# Substitutions in an antibody Fv against a DUF473 domain-containing protein

Target, a DUF473 domain-containing protein from Methanococcaceae: MKVVVLTGIAPEGISKLVNNHLYTFNLKNFTNIIAITSSLDIGDFVFLTEMPKEDTIPGTEGVIAQIKSLKIVTQKEKLPYNEETEYVIAKIQLEVVGYGACVEIMDSKELLPITATVKINSIYN

Starting Fv, numbered sequentially along each of VH and VL: VH: QVQLQQWGAGLLKPSETLSLTCAVYGGSLSGVLWSWIRQPPGKGLEWIGEIAQSGVTNYNPSLKSRVTISVDTSKNQFSLKLSSVTAADTAVYYCARGVFYELVSAIVNWGQGTLVTVSS VL: DVVMTQSPLSLPVTPGEPASISCRSSQSYPEDSPLIPIDWYLQKPGQSPQLLIYLASNRASGVPDRFSGSGSGTDFTLKISRVEAEDVGVYYCMQNLLGQSTFGQGTKVEIK

The two are predicted to dock like this:
């Protein structure tokens, strides 16, 4: 099965997901925002790794989770001289499924999310 | 429709290396797992190992020290080598294609089988 | 290593009657597991094996609906609701995970 790989995920967030079985990530980086807005829906599996995109290769191990909730939030931030900017936060609630490895990596352009064929090695109990 | 055609030497002496090749027609090597399974005459199926087009492999622990599975993407083929054969390695050998259903694979396409006999 | 144990090893049947084959796994897959990686295969006489059931209970493409799979924990069952003459052969259960793929011993089904 081909799944979206969420790369560069903080080890602390992965630990919370594994320990609590359910965890909501707040994602701000461009690649993850693109993945969530164009490629992911509730019920989809995702593969999480702390490895950066460029270090994610066949054999990379990680956590497999299922999307339970997905929400895009726009926030405003005030800047000096009465200026404002808007930015996007993707809130993705994940439930842990198990542990597995990337079997094949779909090559992608630098700013786009990785898609991989993933095989599960163990199911979380 | 994906079809698998396999070939290799059918008669070996003890200590030789078994070498079989499987050609894939009607599909690419990517997105699936390519496996070898064997069946001694009159006995059950034994999984030998698997390979992805990327080169990622998994082998049956009881055979791992003697098994090498390889892929040749330019020929759309994958192969099995089993070193130091004995009479216990006499079997019909199948190449196969594992299709992913969710996060696991099931073996959907099987080659015709090749009987390999190891003489005494 | 995971061990798959089938029973019975030999199953004589009468056409039109139901048949049931059991498979026990040394590794447990509880009912609430997200995936149950148990497959069933049929090898008809003189043929290569063919997939019948994947993920414990899903019929493969082209498999008649008289075949059904069920189970969780360590116990899995293949049922044939009404056996036909073409159903003879050896049935194998299998657990197929990355680096842990194991067949059962096989159950030979034949007409009485």
């Amino acid at each position: 099965m081909k799944v979206v790989v969420l790369t560069g995920i903080a080890p602390e967030g992965i630990s919370k997901l594994v320990n609590n079985h359910l965890y909501t990530f707040n994602l701000k980086n461009f690649t993850n925002i693109i993945a969530i807005t164009s490629s992911l829906d509730i019920g989809d599996f995702v593969f999480l790794t702390e490895m950066p995109k460029e270090d994610t290769i066949p054999g990379t191990e990680g956590v497999i989770a299922q999307i339970k909730s997905l929400k895009i939030v726009t926030q405003k931030e005030k800047l000096p001289y009465n200026e404002e900017t808007e930015y996007v936060i993707a809130k993705i609630q994940l439930e842990v499924v198990g542990y597995g490895a990337c079997v094949e990596i779909m090559d992608s352009k630098e700013l786009l999310p990785i898609t991989a064929t993933v095989k599960i090695n163990s199911i979380y109990n | 429709q994906v079809q698998l055609q396999q070939w290799g030497a059918g008669l070996l002496k003890p200590s030789e290396t078994l070498s079989l090749t499987c050609a894939v027609y009607g599909g690419s090597l990517s997105g699936v797992l390519w496996s070898w399974i064997r069946q001694p005459p009159g006995k059950g199926l034994e999984w030998i190992g698997e390979i992805a087009q990327s080169g990622v492999t998994n082998y049956n622990p009881s055979l791992k020290s003697r098994v090498t599975i390889s892929v040749d993407t330019s020929k759309n083929q994958f192969s099995l080598k089993l070193s130091s054969v004995t009479a216990a390695d006499t079997a019909v050998y199948y190449c196969a294609r594992g299709v992913f259903y969710e996060l696991v694979s099931a073996i959907v396409n099987w080659g015709q089988g090749t009987l390999v006999t190891v003489s005494s | 290593d995971v061990v798959m144990t089938q029973s019975p090893l030999s199953l004589p049947v009468t056409p039109g009657e139901p048949a049931s084959i059991s498979c026990r796994s040394s590794q447990s897959y509880p009912e609430d597991s997200p995936l149950i990686p148990i497959d069933w295969y049929l090898q008809k006489p003189g043929q290569s094996p063919q997939l019948l059931i994947y993920l414990a209970s899903n019929r493969a493409s082209g498999v008649p609906d008289r075949f059904s799979g069920s189970g969780s924990g360590t116990d899995f069952t293949l049922k044939i609701s009404r056996v036909e003459a073409e159903d003879v052969g050896v049935y194998y259960c299998m657990q197929n995970l990355l680096g842990q793929s194991t067949f059962g011993q096989g159950t030979k089904v034949e007409i009485k």

All structures and outcomes below are unverified computational predictions, not measurements.

## Trial 1: VL L97I

VL L97I left predicted binding about the same as in the parent, the best design so far. In CDR-L3, Leu97 had grazed target Lys119, Ile120 and Asn121, whereas its isomer Ile settled against Asn121. This small rearrangement was not carried forward.

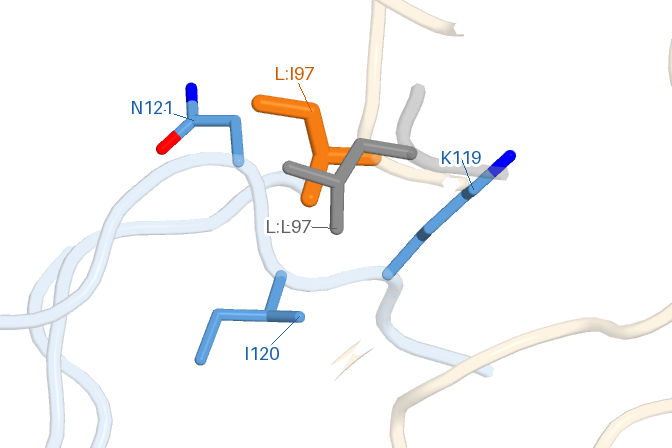
VL L97I near target Lys119, Ile120 and Asn121, with the old side chain gray, the new one orange and target residues blue. Throughout, dashed lines are the polar contacts of just the one model drawn; the text follows the consensus of the predictions, so the two can differ.

## Trial 2: VL P34E

With VL P34E, predicted affinity stayed near the parent's. Pro34 in CDR-L1 had rested on target Val97, while Glu only brushed target Phe45 and Gln66. New contacts from VH Ala52 and Val56 to target Val103 may have offset the loss. The parent was kept.

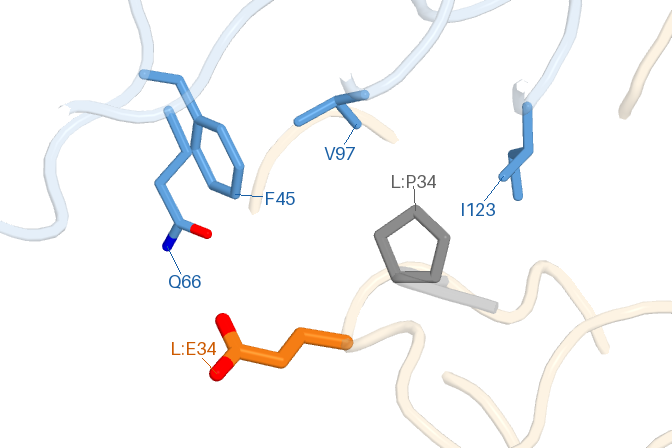
VL P34E near target Phe45, Gln66 and Val97.

## Trial 3: VH L103Y

Introducing VH L103Y severely compromised predicted affinity, and it was dropped. Leu103 in CDR-H3 had lain against target Phe45, Ile64 and Ile120, with a backbone-to-backbone hydrogen bond to Ile120. The variant could not be placed reliably, suggesting that this hydrophobic pocket had no room for a large ring with a polar tip.

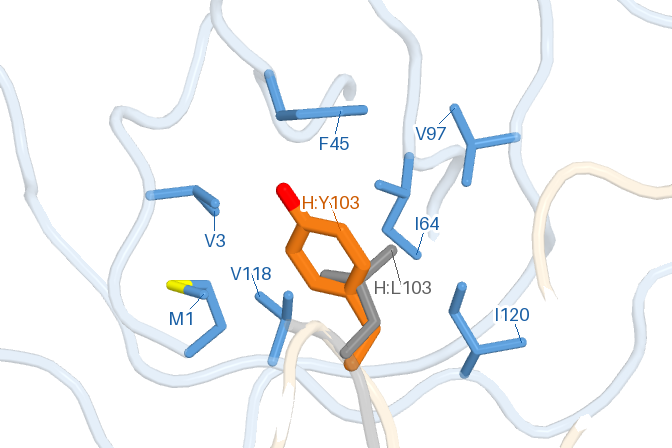
VH L103Y near target Phe45, Ile64 and Ile120.

## Trial 4: VH L29R/VL L97Q

VH L29R/VL L97Q likely made the Fv a far looser binder and was rejected. VH Leu29 in CDR-H1 had only skimmed target Glu104, and VL Leu97 was similarly peripheral. No dependable complex emerged. Either polar replacement might have unsettled a loop supported by leucine, but their effects were not separated.

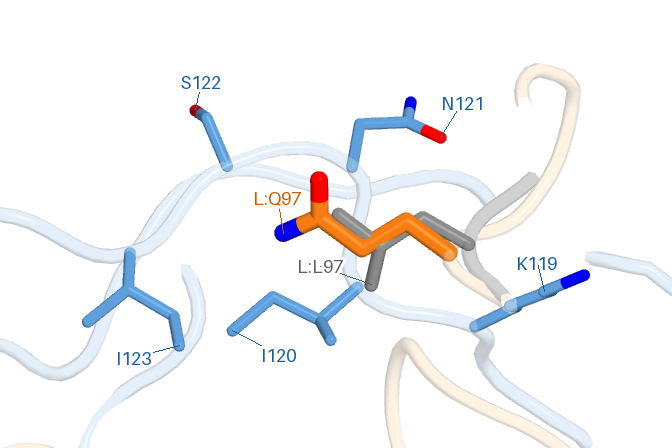
VL L97Q, overlaid on the parent's pose, near target Lys119, Ile120 and Asn121.

## Trial 5: VH A52K

Predicted binding deteriorated sharply with VH A52K, which was discarded. Ala52 in CDR-H2 had lightly touched target Val103 and Glu104, and the variant's position was uncertain. Although Glu104 offered an opposite charge, lysine was probably too long for this space and may have been repelled by target Lys119.

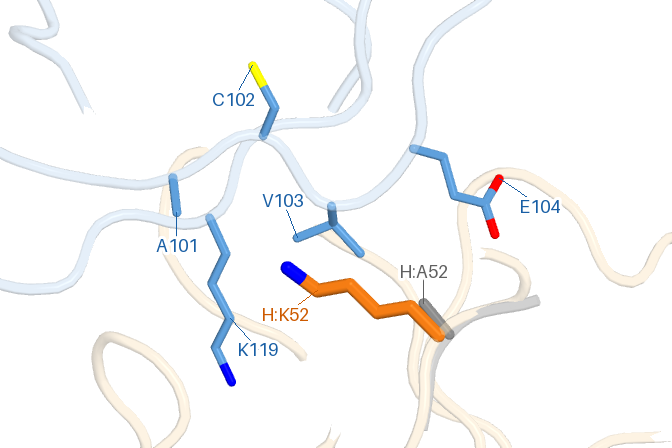
VH A52K, overlaid on the parent's pose, near target Val103, Glu104 and Lys119.

## Trial 6: VH S30R

VH S30R roughly retained the predicted affinity and was not adopted. Ser30 in CDR-H1 had scarcely reached target Glu104, whereas Arg formed a salt bridge with it and a hydrogen bond to the backbone of target Met106. VL gained contacts with target Ser122 and Ile123, but VH Leu33 left target Lys119. The new polar bonds may have only repaid the cost of shedding water.

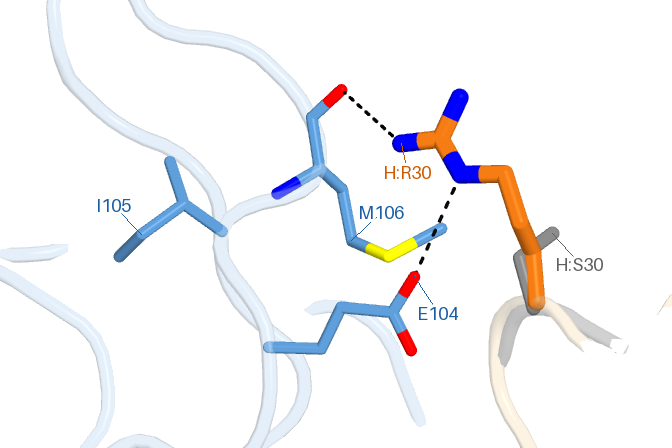
VH S30R near target Glu104 and Met106.

## Trial 7: VH F100Y/L103W

Together, VH F100Y/L103W greatly weakened predicted affinity, so the parent stood. Phe100 in CDR-H3 had leaned on target Thr117 and Lys119, and Leu103 had occupied the hydrophobic pocket. No credible binding mode remained. Crowding by Trp would fit the L103Y result, though the hydroxyl of Tyr100 could also have contributed.

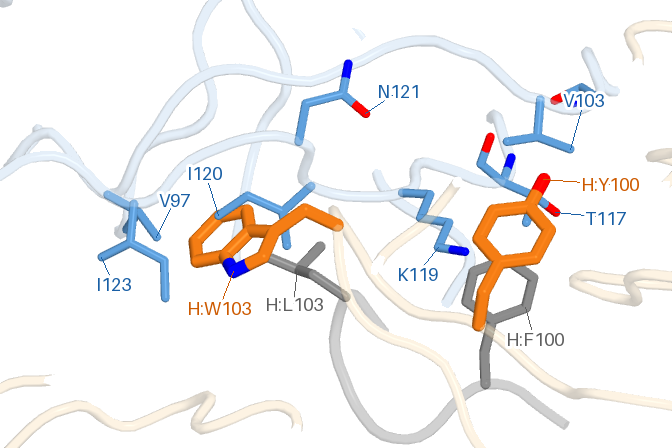
VH F100Y/L103W, overlaid on the parent's pose, near target Val97, Thr117, Lys119 and Ile120.

## Trial 8: VH F100T

VH F100T was predicted to give a much looser binder and was set aside. The Phe100 ring had covered target Thr117 and Lys119, and with Thr the Fv could not be confidently positioned. A short, polar side chain probably could not replace that broad nonpolar surface.

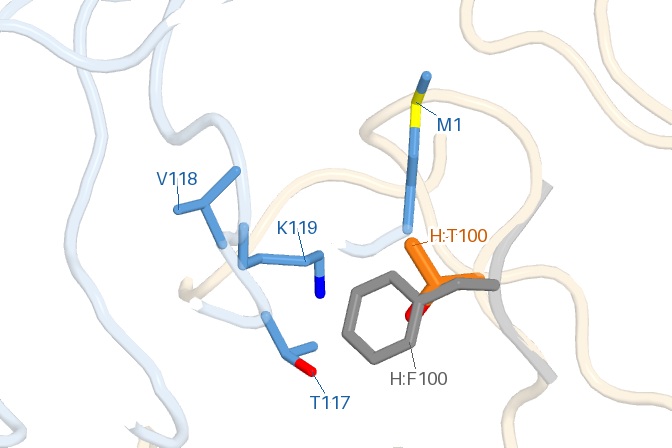
VH F100T near target Thr117 and Lys119.

## Trial 9: VH L103V

Predicted binding improved with VH L103V, which became the parent. Val kept leucine's contacts with target Ile64 and Ile120, including the backbone hydrogen bond, and exchanged target Phe45 for Val118. Elsewhere, VH Ser30 hydrogen-bonded to target Glu104, VH Phe100 reached target Val103, and VL Pro34 met target Gln66. Compact, β-branched valine may have suited both the pocket and the strand-like backbone pairing.

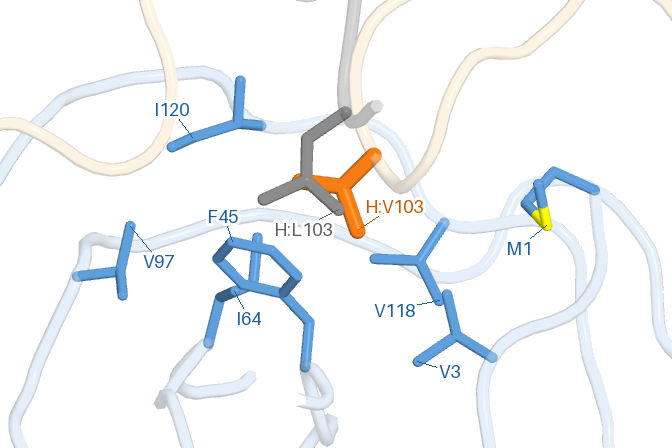
VH L103V near target Phe45, Ile64, Val118 and Ile120.

## Trial 10: VH V103N

With VH V103N, predicted affinity fell far below the parent's, and Val was kept. It had nestled among target Ile64, Val118 and Ile120, whereas the Asn variant had no reliable pose. Burying an amide among these nonpolar side chains was probably costly.

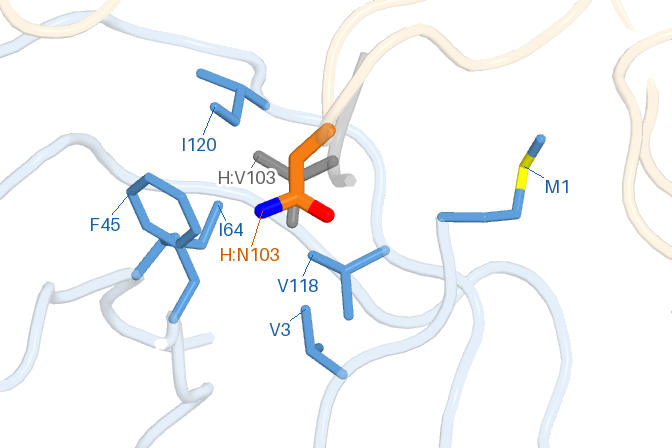
VH V103N near target Ile64, Val118 and Ile120.

## Trial 11: VL N96V

Introducing VL N96V improved predicted affinity, and it was carried forward. Asn96 in CDR-L3 had hydrogen-bonded to target Lys119, which Val merely grazed. VH Leu33 also lost contact with Lys119, as did VL Pro34 with target Phe45 and Gln66. These losses did not explain the gain, although the hydrogen bond was evidently dispensable.

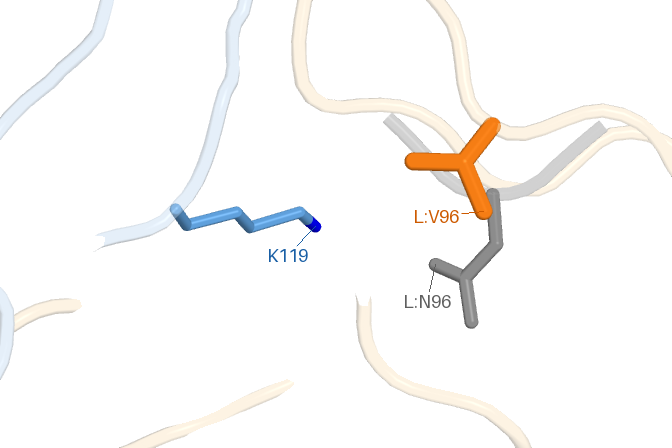
VL N96V near target Lys119.

## Trial 12: VL P37T

VL P37T likely loosened binding greatly and was rejected. Pro37 in CDR-L1 had rested against target Ile123, and the variant's placement was doubtful. Proline restricts the backbone, so Thr may have cost the loop its shape as well as a nonpolar contact.

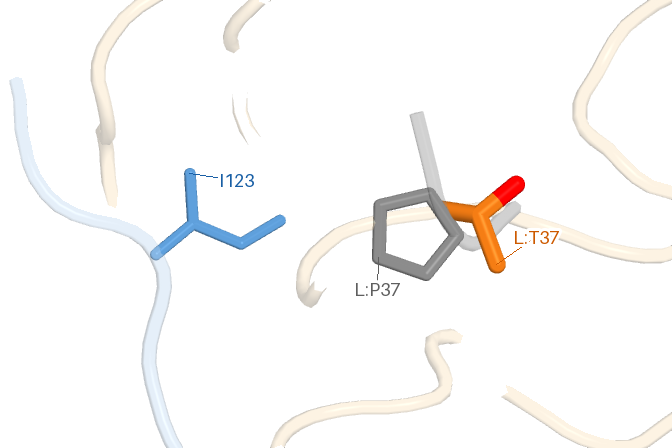
VL P37T, overlaid on the parent's pose, near target Ile123.

## Trial 13: VH F100L

Predicted binding deteriorated markedly with VH F100L, which was not kept. Like Phe, Leu lay against target Thr117 and Lys119, and it added a backbone hydrogen bond with target Met1. VL Pro34 regained target Phe45, but VH Val56 lost target Val103, and the VL Gly99 backbone lost its hydrogen bond to target Asn121. Together with F100T, this suggested that the flat aromatic ring mattered beyond simple hydrophobicity.

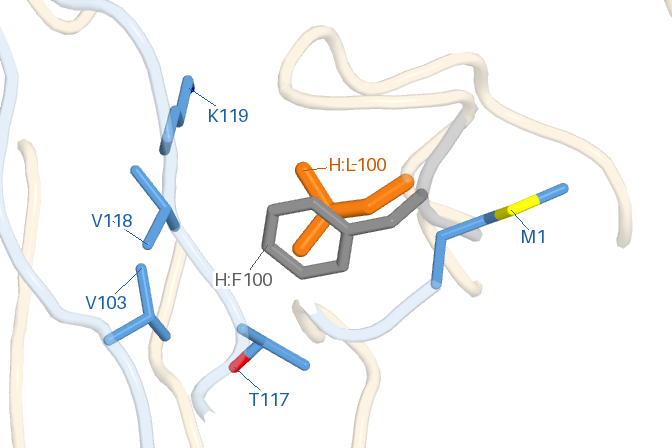
VH F100L near target Met1, Thr117 and Lys119.

## Trial 14: VH V103L

The reversion VH V103L diminished predicted affinity, so Val stayed. In this parent, Val touched target Phe45, Ile64, Val118 and Ile120. Leu kept the backbone bond to Ile120 but lost Ile64. Hydrogen bonds from VH Ser30 to target Glu104 and from VL Gly99 to target Asn121 also disappeared, as did the contact of VL Leu35 with target Val97. The longer side chain may have shifted the whole Fv.

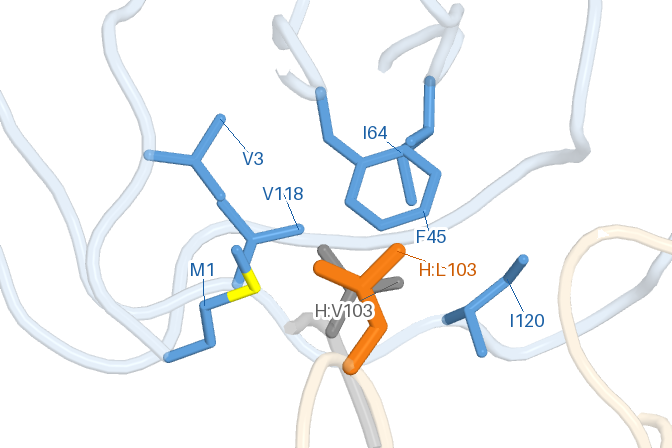
VH V103L near target Phe45, Ile64, Val118 and Ile120.

## Trial 15: VH L33A/VL L97V

Combining VH L33A/VL L97V severely reduced predicted affinity, and the pair was dropped. VH Leu33 in CDR-H1 had brushed target Val103 and Lys119, and VL Leu97 had brushed target Asn121. No trustworthy complex remained. Such light contacts hardly explained the loss, and either truncation might have removed support within the Fv.

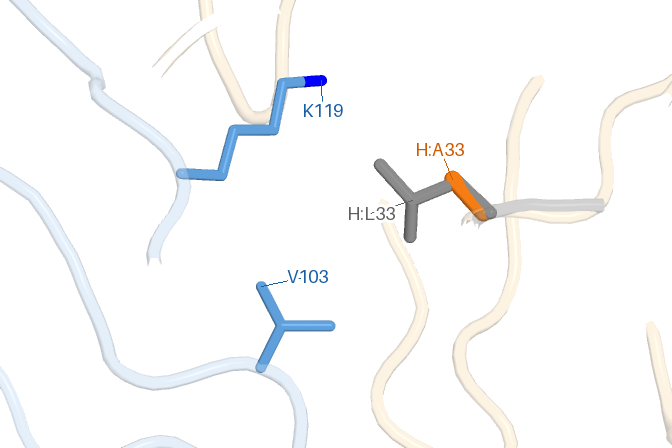
VH L33A, overlaid on the parent's pose, near target Val103 and Lys119.

## Trial 16: VH V103D

VH V103D was expected to make a far looser binder and was discarded. Val had filled the pocket of target Phe45, Ile64, Val118 and Ile120, while the Asp variant could not be reliably placed. As with Asn, similar size was not enough, probably because the buried polar group lacked a partner.

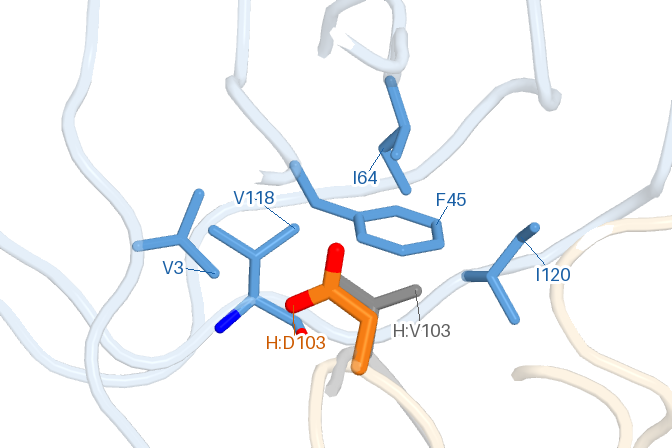
VH V103D, overlaid on the parent's pose, near target Phe45, Ile64, Val118 and Ile120.

## Trial 17: VH V56Y/T57A

Predicted binding improved with VH V56Y/T57A, and both CDR-H2 substitutions were adopted. Tyr56 kept valine's contacts with target Pro58 and Val103 and extended to target Gly59. Neither Thr57 nor Ala57 consistently touched the target. VH Leu33 gained target Val103 and Lys119, and VH Ala52 also met target Val103. Nonpolar contacts were lost between VH Val103 and target Ile120, VL Leu35 and target Val97, and VL Pro37 and target Ile123. A ring lying over the Pro58–Gly59 surface was a plausible benefit, but neither substitution was tested alone.

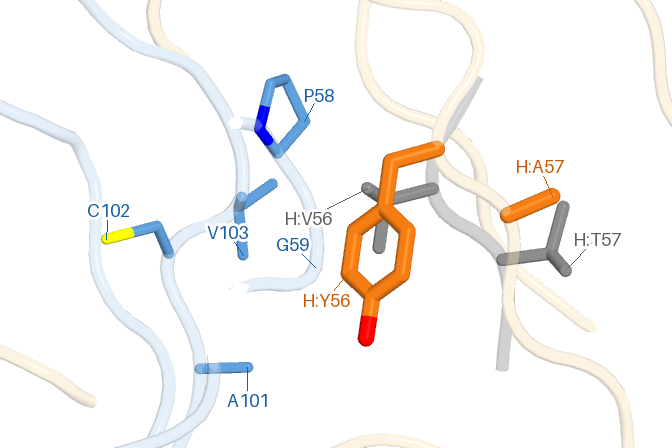
VH V56Y/T57A near target Pro58, Gly59 and Val103.

## Final design and target preferences

The best design carried VH V56Y/T57A/L103V and VL N96V. It had a confidently modelled interface and was predicted to bind far better than the starting Fv.

Final sequence: VH: QVQLQQWGAGLLKPSETLSLTCAVYGGSLSGVLWSWIRQPPGKGLEWIGEIAQSGYANYNPSLKSRVTISVDTSKNQFSLKLSSVTAADTAVYYCARGVFYEVVSAIVNWGQGTLVTVSS VL: DVVMTQSPLSLPVTPGEPASISCRSSQSYPEDSPLIPIDWYLQKPGQSPQLLIYLASNRASGVPDRFSGSGSGTDFTLKISRVEAEDVGVYYCMQVLLGQSTFGQGTKVEIK

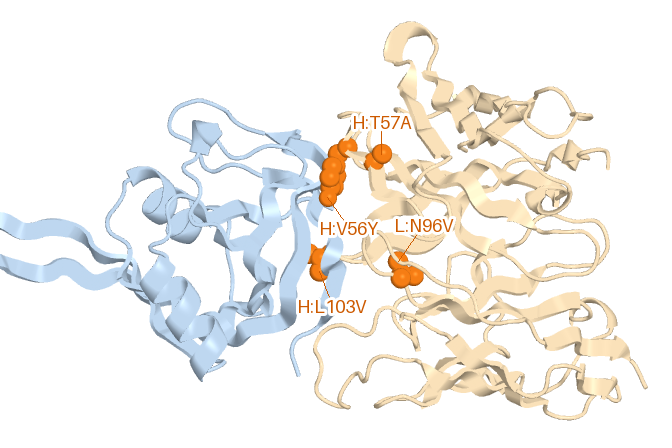
The final complex, with the target pale blue, the Fv pale orange and side chains that differ from the start as orange spheres.

The predictions favored a small, branched hydrophobe at VH 103, seated against target Ile64 and Val118 and backbone-paired with target Ile120. They also favored Phe at VH 100, over target Thr117 and Lys119. In the final model, Lys119 formed a salt bridge with VH Glu50 and a hydrogen bond with VH Ser105, while VL Leu98 lay against it and backbone-paired with Ile120. These three binder positions were never varied.

Around that core, the predictions favored Tyr at VH 56 paired with Ala57, Ala at VH 52, Val at VL 96 and Pro at VL 37. Adding a salt bridge to target Glu104 brought no predicted benefit. The changes to avoid were bulky or polar residues at VH 103, loss of the ring at VH 100, Lys at VH 52, Thr at VL 37, and the paired leucine replacements in CDR-H1 and CDR-L3.